# Reshaping a nanobody interface, side chain by side chain

The target was an IrrE N-terminal-like domain-containing protein from Magnetococcales.

Target sequence: MVQPAQISKQKIEELAEQFAQVVGYQPGGDLREIIENKLGGELKYADASEWFNTEDGSIKVRARKDFTITLANFTGPLRNRFTIAHELGHYVIHSRMGEVPIEAPRKGRSVAERQADAFAAAFLMPKEQFLTFFDSMGENPDLELIAGHFRVSKSAANYRAQEFGHTID

Starting nanobody, numbered sequentially rather than by an antibody scheme: QVQLQESGGGLVQSGGSLRLSCAASRNVSISLAAGWYRQAPGNQRELVASIIRDGSTNYVDSVKGRFTISRDIAENTVYLQMNSLNPEDTAVYYCKGAQEGIHSLLSYWGKGTQVTVSS

Predicted complex (target, then binder):
């Protein structure tokens, strides 16, 4: 079990946005390029048989620039983008960029898992960019357009809006 | 709170058939991926059969040609038809399902149903 970081959700989100700037991530950007070329990690896809037979963690960090993110091959590309950002949160926050080896299994709703979700949401959907795009649609925000702009699922985009106090019909 | 519920297990003579059902509750879906596992006493739980969103199936070699996994998306239920049963098929059978959550892949296990095949 990965240990939670001793920092607030607000600080996690600030770190995620700062990290996005450092690696050059923009909404909708290429996550494989960031993981493999900027950070030296590996993206791996487990087929359905492999996934059903193993319950290994979704990230294994061995050292700085030495980590593997494992994705299921039967999930959609938008959910995979959120999963990659979630595991990046573990790399940045819980392994401190590989200083602390970790293996993060996908189990339960621990504090560390919620921290990785907060990192992922802010990395993919930075607060000011999200609110600016949201506000540009006036009184009739379009969830499909928001999700498309950030290349996240509609449910993830809707949840992000709710975090900022907005309801989308 | 039961999210997956197996049924259809029981005692059957060698050569017989059973059909296992795994009903998913309203808030759980089996449309992304589902599978059947079994665990005999003293053994590790092993995958028996799986089915994913595109309908692709996979089976362990020992059950190929005898077992068939299927599902009914409308009834939110996955099945395992077991034919030509032999005593080595005796085990507790577990259903596992996976679905997309808001931020993560969620997986669920059933509580299991006993299958006993007499010689």
């Amino acid at each position: 079990m990965v240990q939670p970081a001793q920092i607030s959700k607000q600080k996690i989100e600030e770190l995620a946005e700062q990290f996005a700037q450092v690696v050059g991530y923009q909404p909708g950007g290429d996550l494989r390029e960031i993981i493999e070329n900027k950070l030296g990690g590996e993206l791996k896809y487990a087929d359905a048989s492999e996934w059903f037979n193993t319950e290994d963690g979704s990230i294994k960090v061995r050292a700085r620039k030495d980590f593997t993110i494992t994705l299921a091959n039967f999930t959609g590309p938008l959910r995979n983008r959120f999963t990659i950002a979630h595991e990046l949160g573990h790399y940045v926050i819980h392994s401190r960029m590989g200083e602390v080896p970790i293996e993060a299994p996908r189990k339960g709703r621990s504090v560390a898992e919620r921290q990785a979700d907060a990192f992922a949401a802010a990395f993919l959907m930075p607060k000011e960019q999200f609110l600016t795009f949201f506000d540009s649609m006036g009184e009739n925000p379009d969830l499909e357009l928001i999700a498309g702009h950030f290349r996240v699922s509609k449910s993830a985009a809707n949840y992000r809006a709710q975090e900022f106090g907005h309801t989308i019909d | 709170q039961v999210q997956l519920q197996e049924s259809g297990g029981g005692l059957v003579q060698s050569g017989g058939s059973l059909r296992l059902s795994c009903a998913a509750s309203r808030n759980v879906s089996i449309s992304l991926a589902a599978g059947w596992y079994r665990q005999a006493p003293g053994n590790q739980r092993e995958l028996v059969a799986s089915i994913i969103r595109d309908g692709s199936t996979n089976y362990v070699d020992s059950v190929k040609g005898r077992f068939t996994i299927s599902r009914d998306i409308a009834e939110n239920t996955v099945y395992l038809q077991m034919n030509s049963l032999n005593p080595e098929d005796t085990a507790v059978y577990y259903c596992k399902g996976a679905q997309e959550g808001i931020h993560s892949l969620l997986s669920y296990w059933g509580k299991g149903t006993q299958v006993t095949v007499s010689s």

All structures and binding effects described here were computed, and none was measured.

## Around the target's Phe52

The first variant, Ala34Phe/Lys96Leu, replaced a CDR1 alanine that grazed the target's Phe52 and a CDR3 lysine that rested against it. It was predicted to bind less avidly than its parent, the starting nanobody. No reliable bound arrangement emerged, so contacts could not explain the decline or assign it to either substitution.

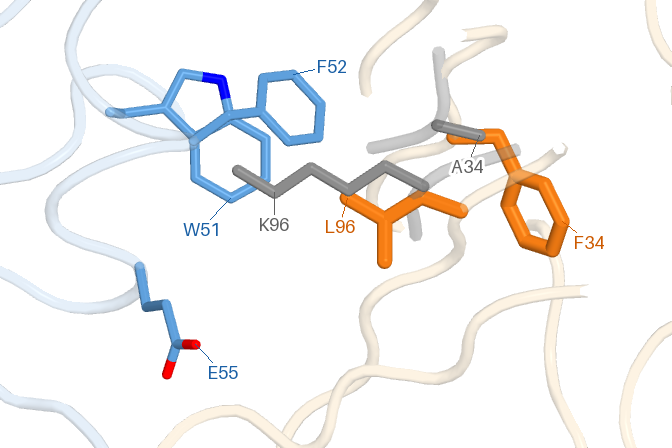
Ala34Phe/Lys96Leu near target Trp51, Phe52 and Glu55, with old side chains gray, new ones orange and target residues blue. Each close-up shows one of several predicted models, with close polar atoms joined by dashes; the text follows the consensus of the predictions, so the two can differ.

Ala98Val enlarged a CDR3 residue that touched the target's Trp51. Predicted binding surpassed that of the parent, and the substitution was kept. Val98 lay against target Phe52, while the binder's Leu47 gained a contact with target Ser49. Valine's two extra methyl groups probably covered this aromatic patch more fully.

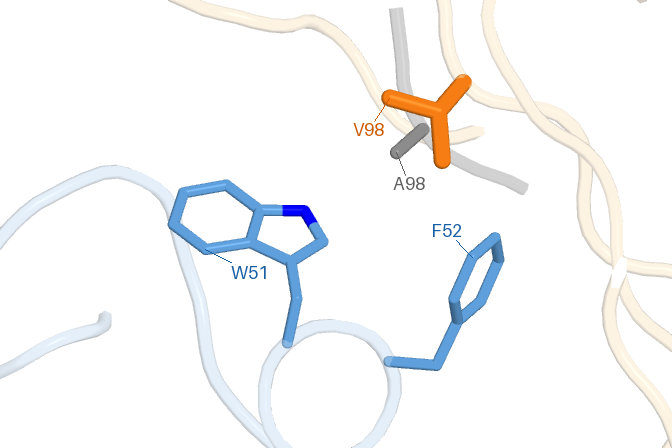
Ala98Val beside target Trp51 and Phe52.

Ser50Thr/Ile52Thr changed two CDR2 residues, the serine touching target Phe52 and the isoleucine target Phe74. The computed outcome was a large improvement, and this variant became the parent. Both contacts survived, and Thr50 also reached target Ala48. Its added methyl group may have filled a gap, or the smaller residue at binder position 52 may have fitted better; neither was tested alone.

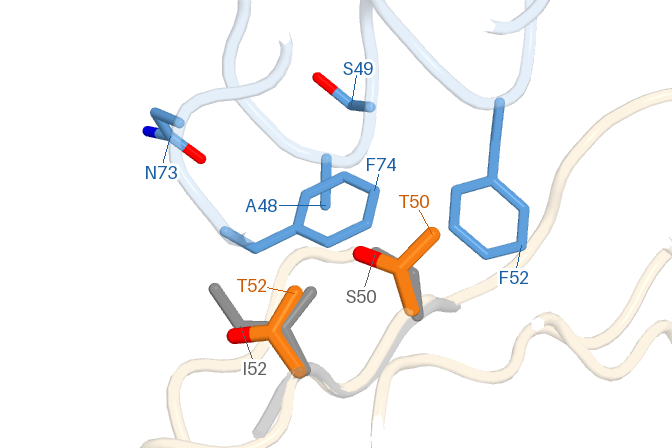
Ser50Thr/Ile52Thr among target Ala48, Ser49, Phe52, Asn73 and Phe74.

## CDR1 and CDR2 along the target's Phe74 and Phe52

Leu32Trp/Val98Ser replaced a CDR1 leucine lying on target Phe74 and the valine that by now touched both target Trp51 and Phe52. Modelled binding deteriorated sharply versus the parent. Trp32 met target Thr75 and Arg79 instead, Ser98 only brushed target Phe52, and the binder's Tyr37 lost its packing and hydrogen bond with that residue. Weaker coverage of the aromatic patch was a plausible cause, though either substitution could have contributed.

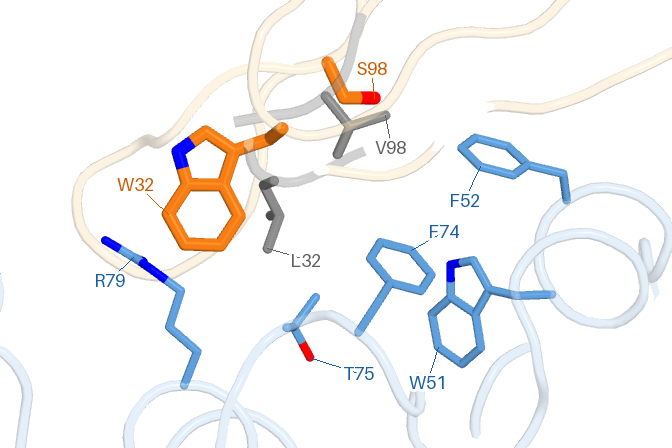
Leu32Trp/Val98Ser with target Trp51, Phe52, Phe74, Thr75 and Arg79.

Leu32Asn/Arg53Gly altered two neighbours of target Phe74: the leucine packed against it, and the CDR2 arginine hydrogen-bonded to its backbone. This variant was expected to bind far less avidly than the parent. Asn32 hardly reached that phenylalanine, Gly53 had no lasting contact, and the binder's Thr50 left target Ala48. Lost nonpolar packing and a more flexible CDR2 may both have mattered.

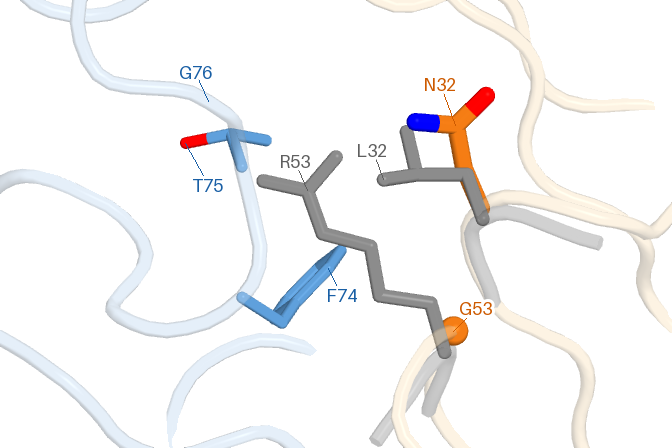
Leu32Asn/Arg53Gly beside target Phe74, Thr75 and Gly76.

Ala33Gly removed the methyl group from a CDR1 residue touching target Phe52 and Phe74. Predicted binding trailed far behind that of the parent. Gly33 kept only a faint contact with target Phe52, and the binder's Thr50 again lost target Ala48. In this parent, the methyl group apparently helped to seat the loop against the two aromatic residues.

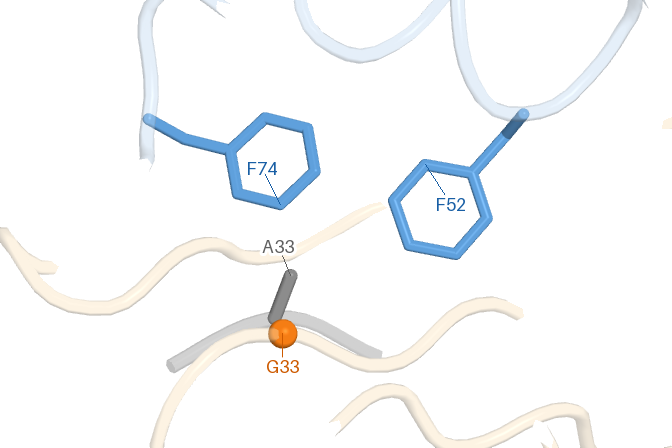
Ala33Gly with target Phe52 and Phe74.

Arg53Val changed only the arginine that bonded to the backbone of target Phe74. The prediction was essentially unchanged binding, so the parent stayed. Val53 merely skimmed that residue, and both the hydrogen bond and the contact between binder Thr50 and target Ala48 disappeared. Neither interaction therefore seemed essential, which made their loss a poor explanation for the earlier declines.

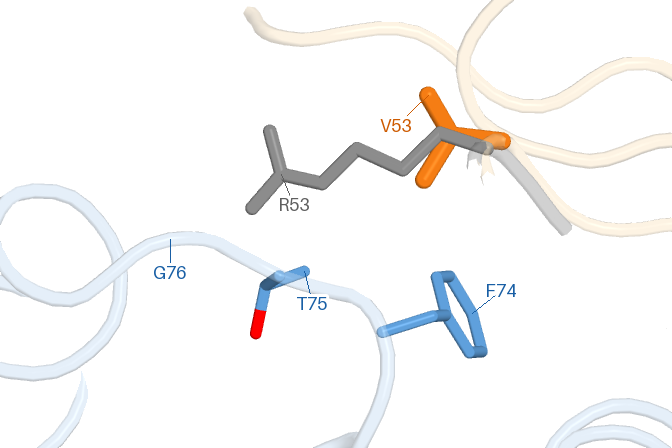
Arg53Val near target Phe74, Thr75 and Gly76.

Leu32Glu put a negative charge in place of the leucine on target Phe74. Computed binding deteriorated versus the parent. Glu32 made only glancing contacts with target Phe74 and Thr75, and the binder's Thr50 parted from target Ala48. A carboxylate generally prefers water to a nonpolar ring, so this single substitution suggested that leucine's hydrophobic surface was useful.

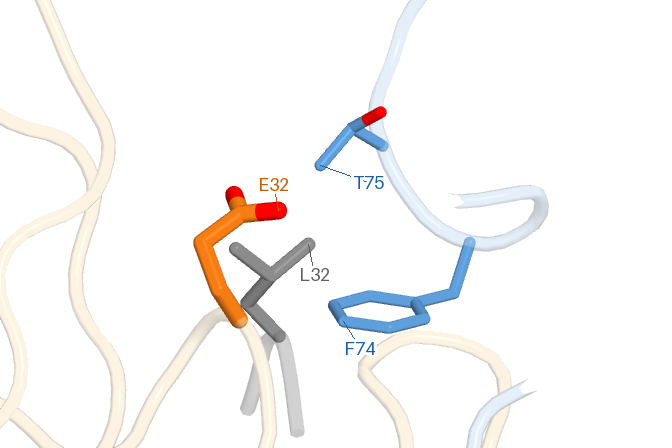
Leu32Glu beside target Phe74 and Thr75.

Thr50Met lengthened the CDR2 residue touching target Ala48 and Phe52. The variant was predicted to bind less avidly than the parent. Yet Met50 kept both contacts and added target Ser49, and the binder's Lys96 gained a hydrogen bond to the backbone of target Phe52. The contacts did not explain the result, although confining a long, flexible side chain may have carried a cost.

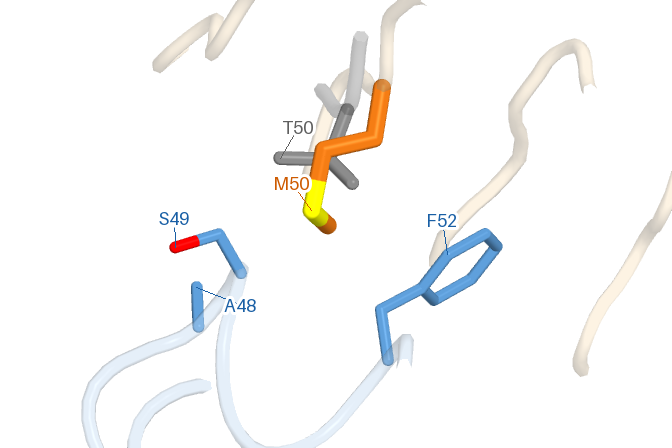
Thr50Met with target Ala48, Ser49 and Phe52.

## CDR3 and its neighbours near the target's Trp51 and Arg79

Thr50Val/Leu105Phe changed the same threonine, on target Ala48 and Phe52, together with a CDR3 leucine touching target Trp51, Thr75 and Arg79. Modelled binding trailed that of the parent. Both new residues kept the same partners, leaving no evident cause. The missing hydroxyl or the bulkier ring could have been responsible.

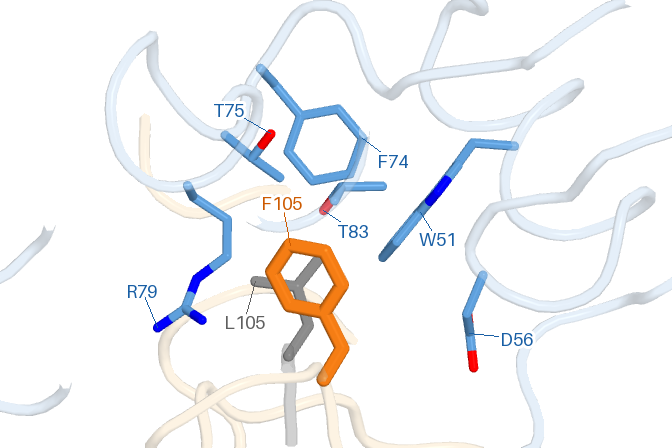
Leu105Phe among target Trp51, Asp56, Phe74, Thr75, Arg79 and Thr83.

Gly35Asp/Leu105Ile added a charged side chain where CDR1 lightly met target Phe52, and moved the branch point of the residue on target Trp51, Thr75 and Arg79. The prediction was greatly weakened binding relative to the parent. The complex could not be modelled with confidence. Aspartate may have lacked room near the aromatic ring, but its effect could not be separated from the isoleucine's.

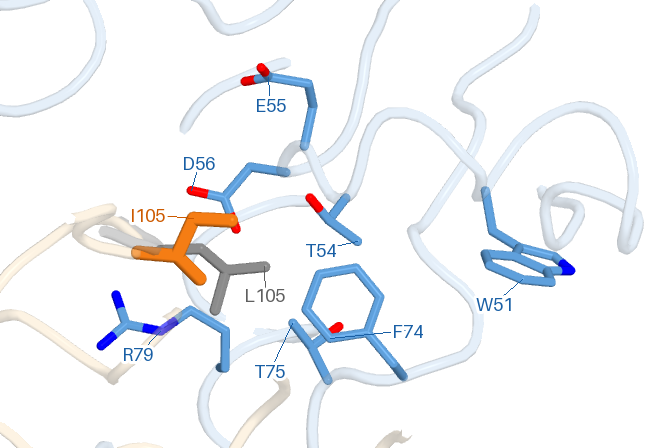
Leu105Ile with surrounding target residues, including Trp51, Thr75 and Arg79.

Gly101Arg gave a side chain to a CDR3 residue whose backbone hydrogen-bonded to target Arg79. Computed binding fell below the parent's. The hydrogen bond persisted, so the contacts offered no explanation. Repulsion between the two arginines, or the loss of glycine's backbone freedom, was a possibility.

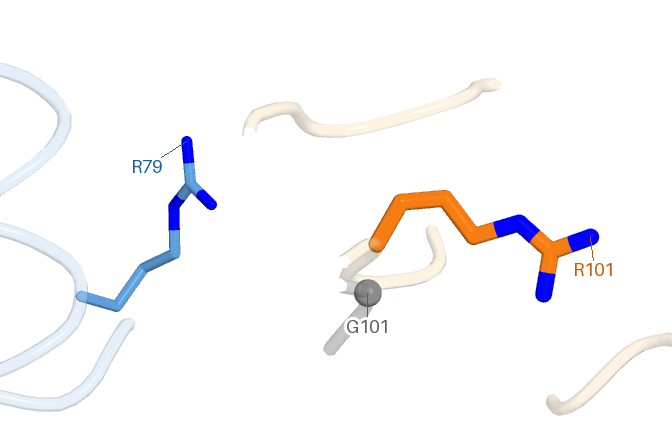
Gly101Arg beside target Arg79.

Glu100Asp/Ser107Thr shortened the CDR3 residue that formed a salt bridge with target Arg79 and enlarged one that grazed target Trp51. This variant was expected to bind more avidly than the parent, and both substitutions were carried forward. Asp100 kept the salt bridge and also packed against the arginine, while Thr107 remained marginal. A snugger charge pair was a plausible reason, although no variant isolated it.

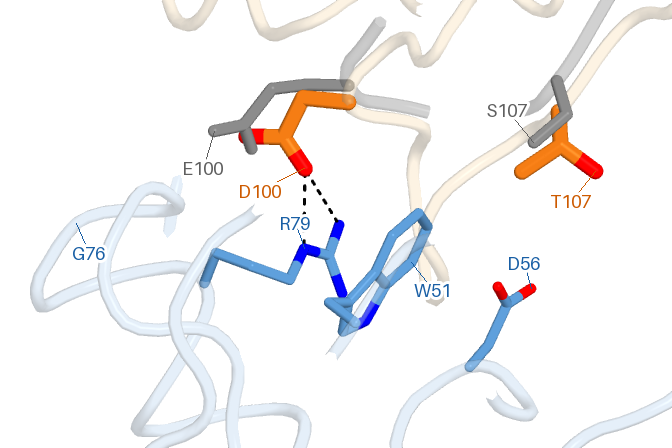
Glu100Asp/Ser107Thr with target Trp51, Asp56, Gly76 and Arg79.

Lys96Arg/Leu105Pro replaced the lysine on target Phe52 and the leucine spanning target Trp51, Thr75 and Arg79. Predicted binding lagged behind that of the new parent. Arg96 added a hydrogen bond to the backbone of target Phe52, but Pro105 retained only target Arg79. The binder's Leu32 and Asn58 also lost target Phe74 and Ser49, respectively. The lost packing probably outweighed the added bond.

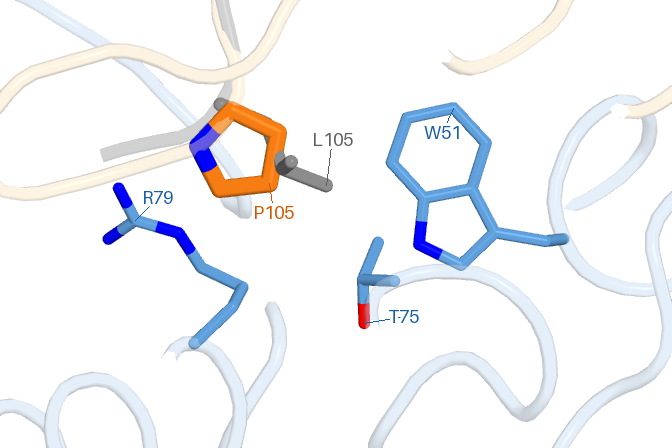
Leu105Pro near target Trp51, Thr75 and Arg79.

## The aromatic patch and its surroundings

Ala33Gly was tried again, trimming the alanine on target Phe52 and Phe74 in a parent that now carried Glu100Asp/Ser107Thr. Modelled binding held about steady, and the parent was retained. Gly33 again only brushed target Phe52, and the binder's Leu32 lost target Phe74. These contacts did not explain the milder result. The altered CDR3 may have made the methyl group less important, a reminder that a substitution's effect can depend on its background.

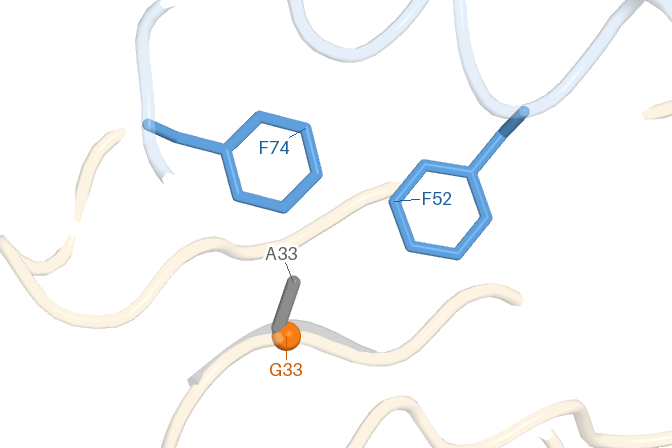
Ala33Gly beside target Phe52 and Phe74.

Val98Pro replaced the CDR3 valine lying against target Trp51 and Phe52. The variant was predicted to bind far less avidly than the parent. No dependable complex was obtained, so any reason was tentative. Proline restricts the backbone and lacks an amide hydrogen, and it may have distorted the base of the loop.

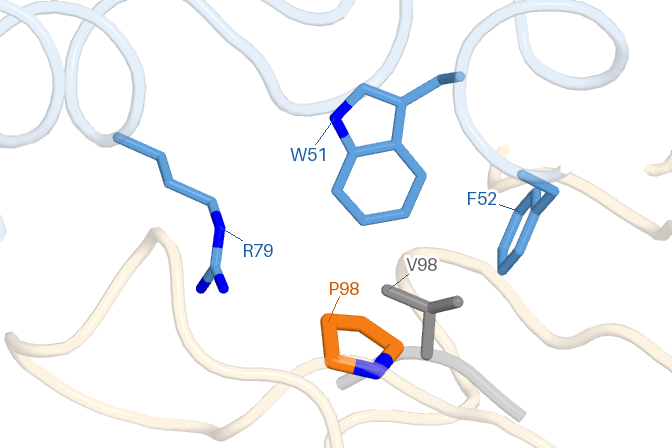
Val98Pro with target Trp51, Phe52 and Arg79.

Thr52Gly/Asp100Ile removed the CDR2 side chain on target Phe74 and replaced the aspartate paired with target Arg79. Computed binding fell far short of the parent's. Gly52 only grazed target Ala48, and Ile100 touched the arginine without a salt bridge. Other contacts shifted: the binder's Ile102 gained a backbone hydrogen bond to target Arg79, for example, while its Leu105 lost that residue. The gains apparently could not offset the missing charge pair and threonine packing.

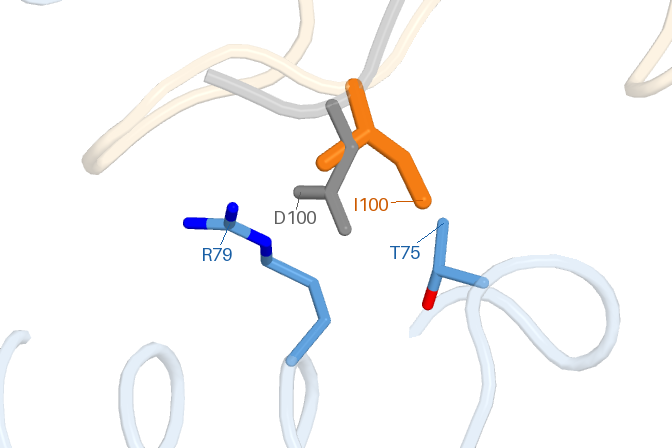
Asp100Ile beside target Thr75 and Arg79.

Ile102Ser/Leu105Thr made two CDR3 residues smaller and more polar. The isoleucine had touched target Ser155 and Tyr159, and the leucine target Trp51, Thr75 and Arg79. The prediction was much weaker binding than the parent's. Ser102 kept its partners, but Thr105 held only target Arg79, and the binder's Leu32 and Asn58 lost target Phe74 and Ser49. Less nonpolar surface was probably buried, at one position or both.

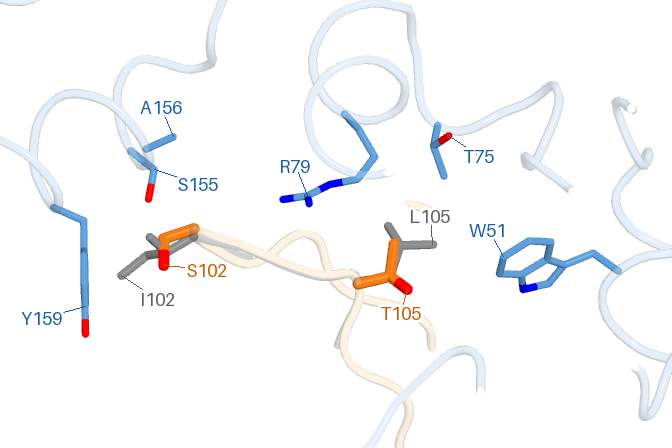
Ile102Ser/Leu105Thr with target Trp51, Thr75, Arg79, Ser155 and Tyr159.

## The whole interface

The best design carried Ser50Thr/Ile52Thr/Ala98Val/Glu100Asp/Ser107Thr. It was predicted to bind far better than the starting nanobody, with a confidently modelled interface.

Final sequence: QVQLQESGGGLVQSGGSLRLSCAASRNVSISLAAGWYRQAPGNQRELVATITRDGSTNYVDSVKGRFTISRDIAENTVYLQMNSLNPEDTAVYYCKGVQDGIHSLLTYWGKGTQVTVSS

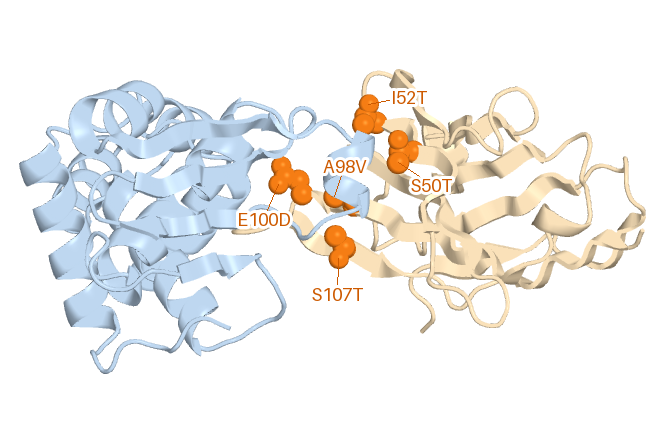
The final complex, with the target pale blue, the binder pale orange and side chains that differ from the start as orange spheres.

The predictions favored compact, largely nonpolar coverage of the target's Trp51, Phe52 and Phe74. On the binder, this meant valine at 98, leucine at 32 and 105, and the threonine pair at 50 and 52. Alanine was the safer choice at 33, although glycine was tolerated in one parent. The binder's Tyr37, Leu47 and Lys96 completed the packing around target Phe52, with Tyr37 also bonding to its backbone. Binder position 53 accepted valine as readily as arginine.

Around the target's Arg79, the predictions favored an acidic residue at binder position 100, with aspartate preferred when introduced alongside Thr107, and glycine over arginine at 101. The binder's Gly101 and His103 held that target arginine through backbone hydrogen bonds, while its Ile102 and His103 extended the interface to target Tyr159.

The predictions argued against a negative charge at binder position 32, methionine at 50, proline at 98 and arginine at 101. Variants that enlarged positions 34 or 35, or replaced Leu105, also fared worse, though always with a second substitution present. Overall, they favored side chains that closely matched the aromatic patch and complemented the arginine's charge, and extra contacts alone did not ensure better predicted binding.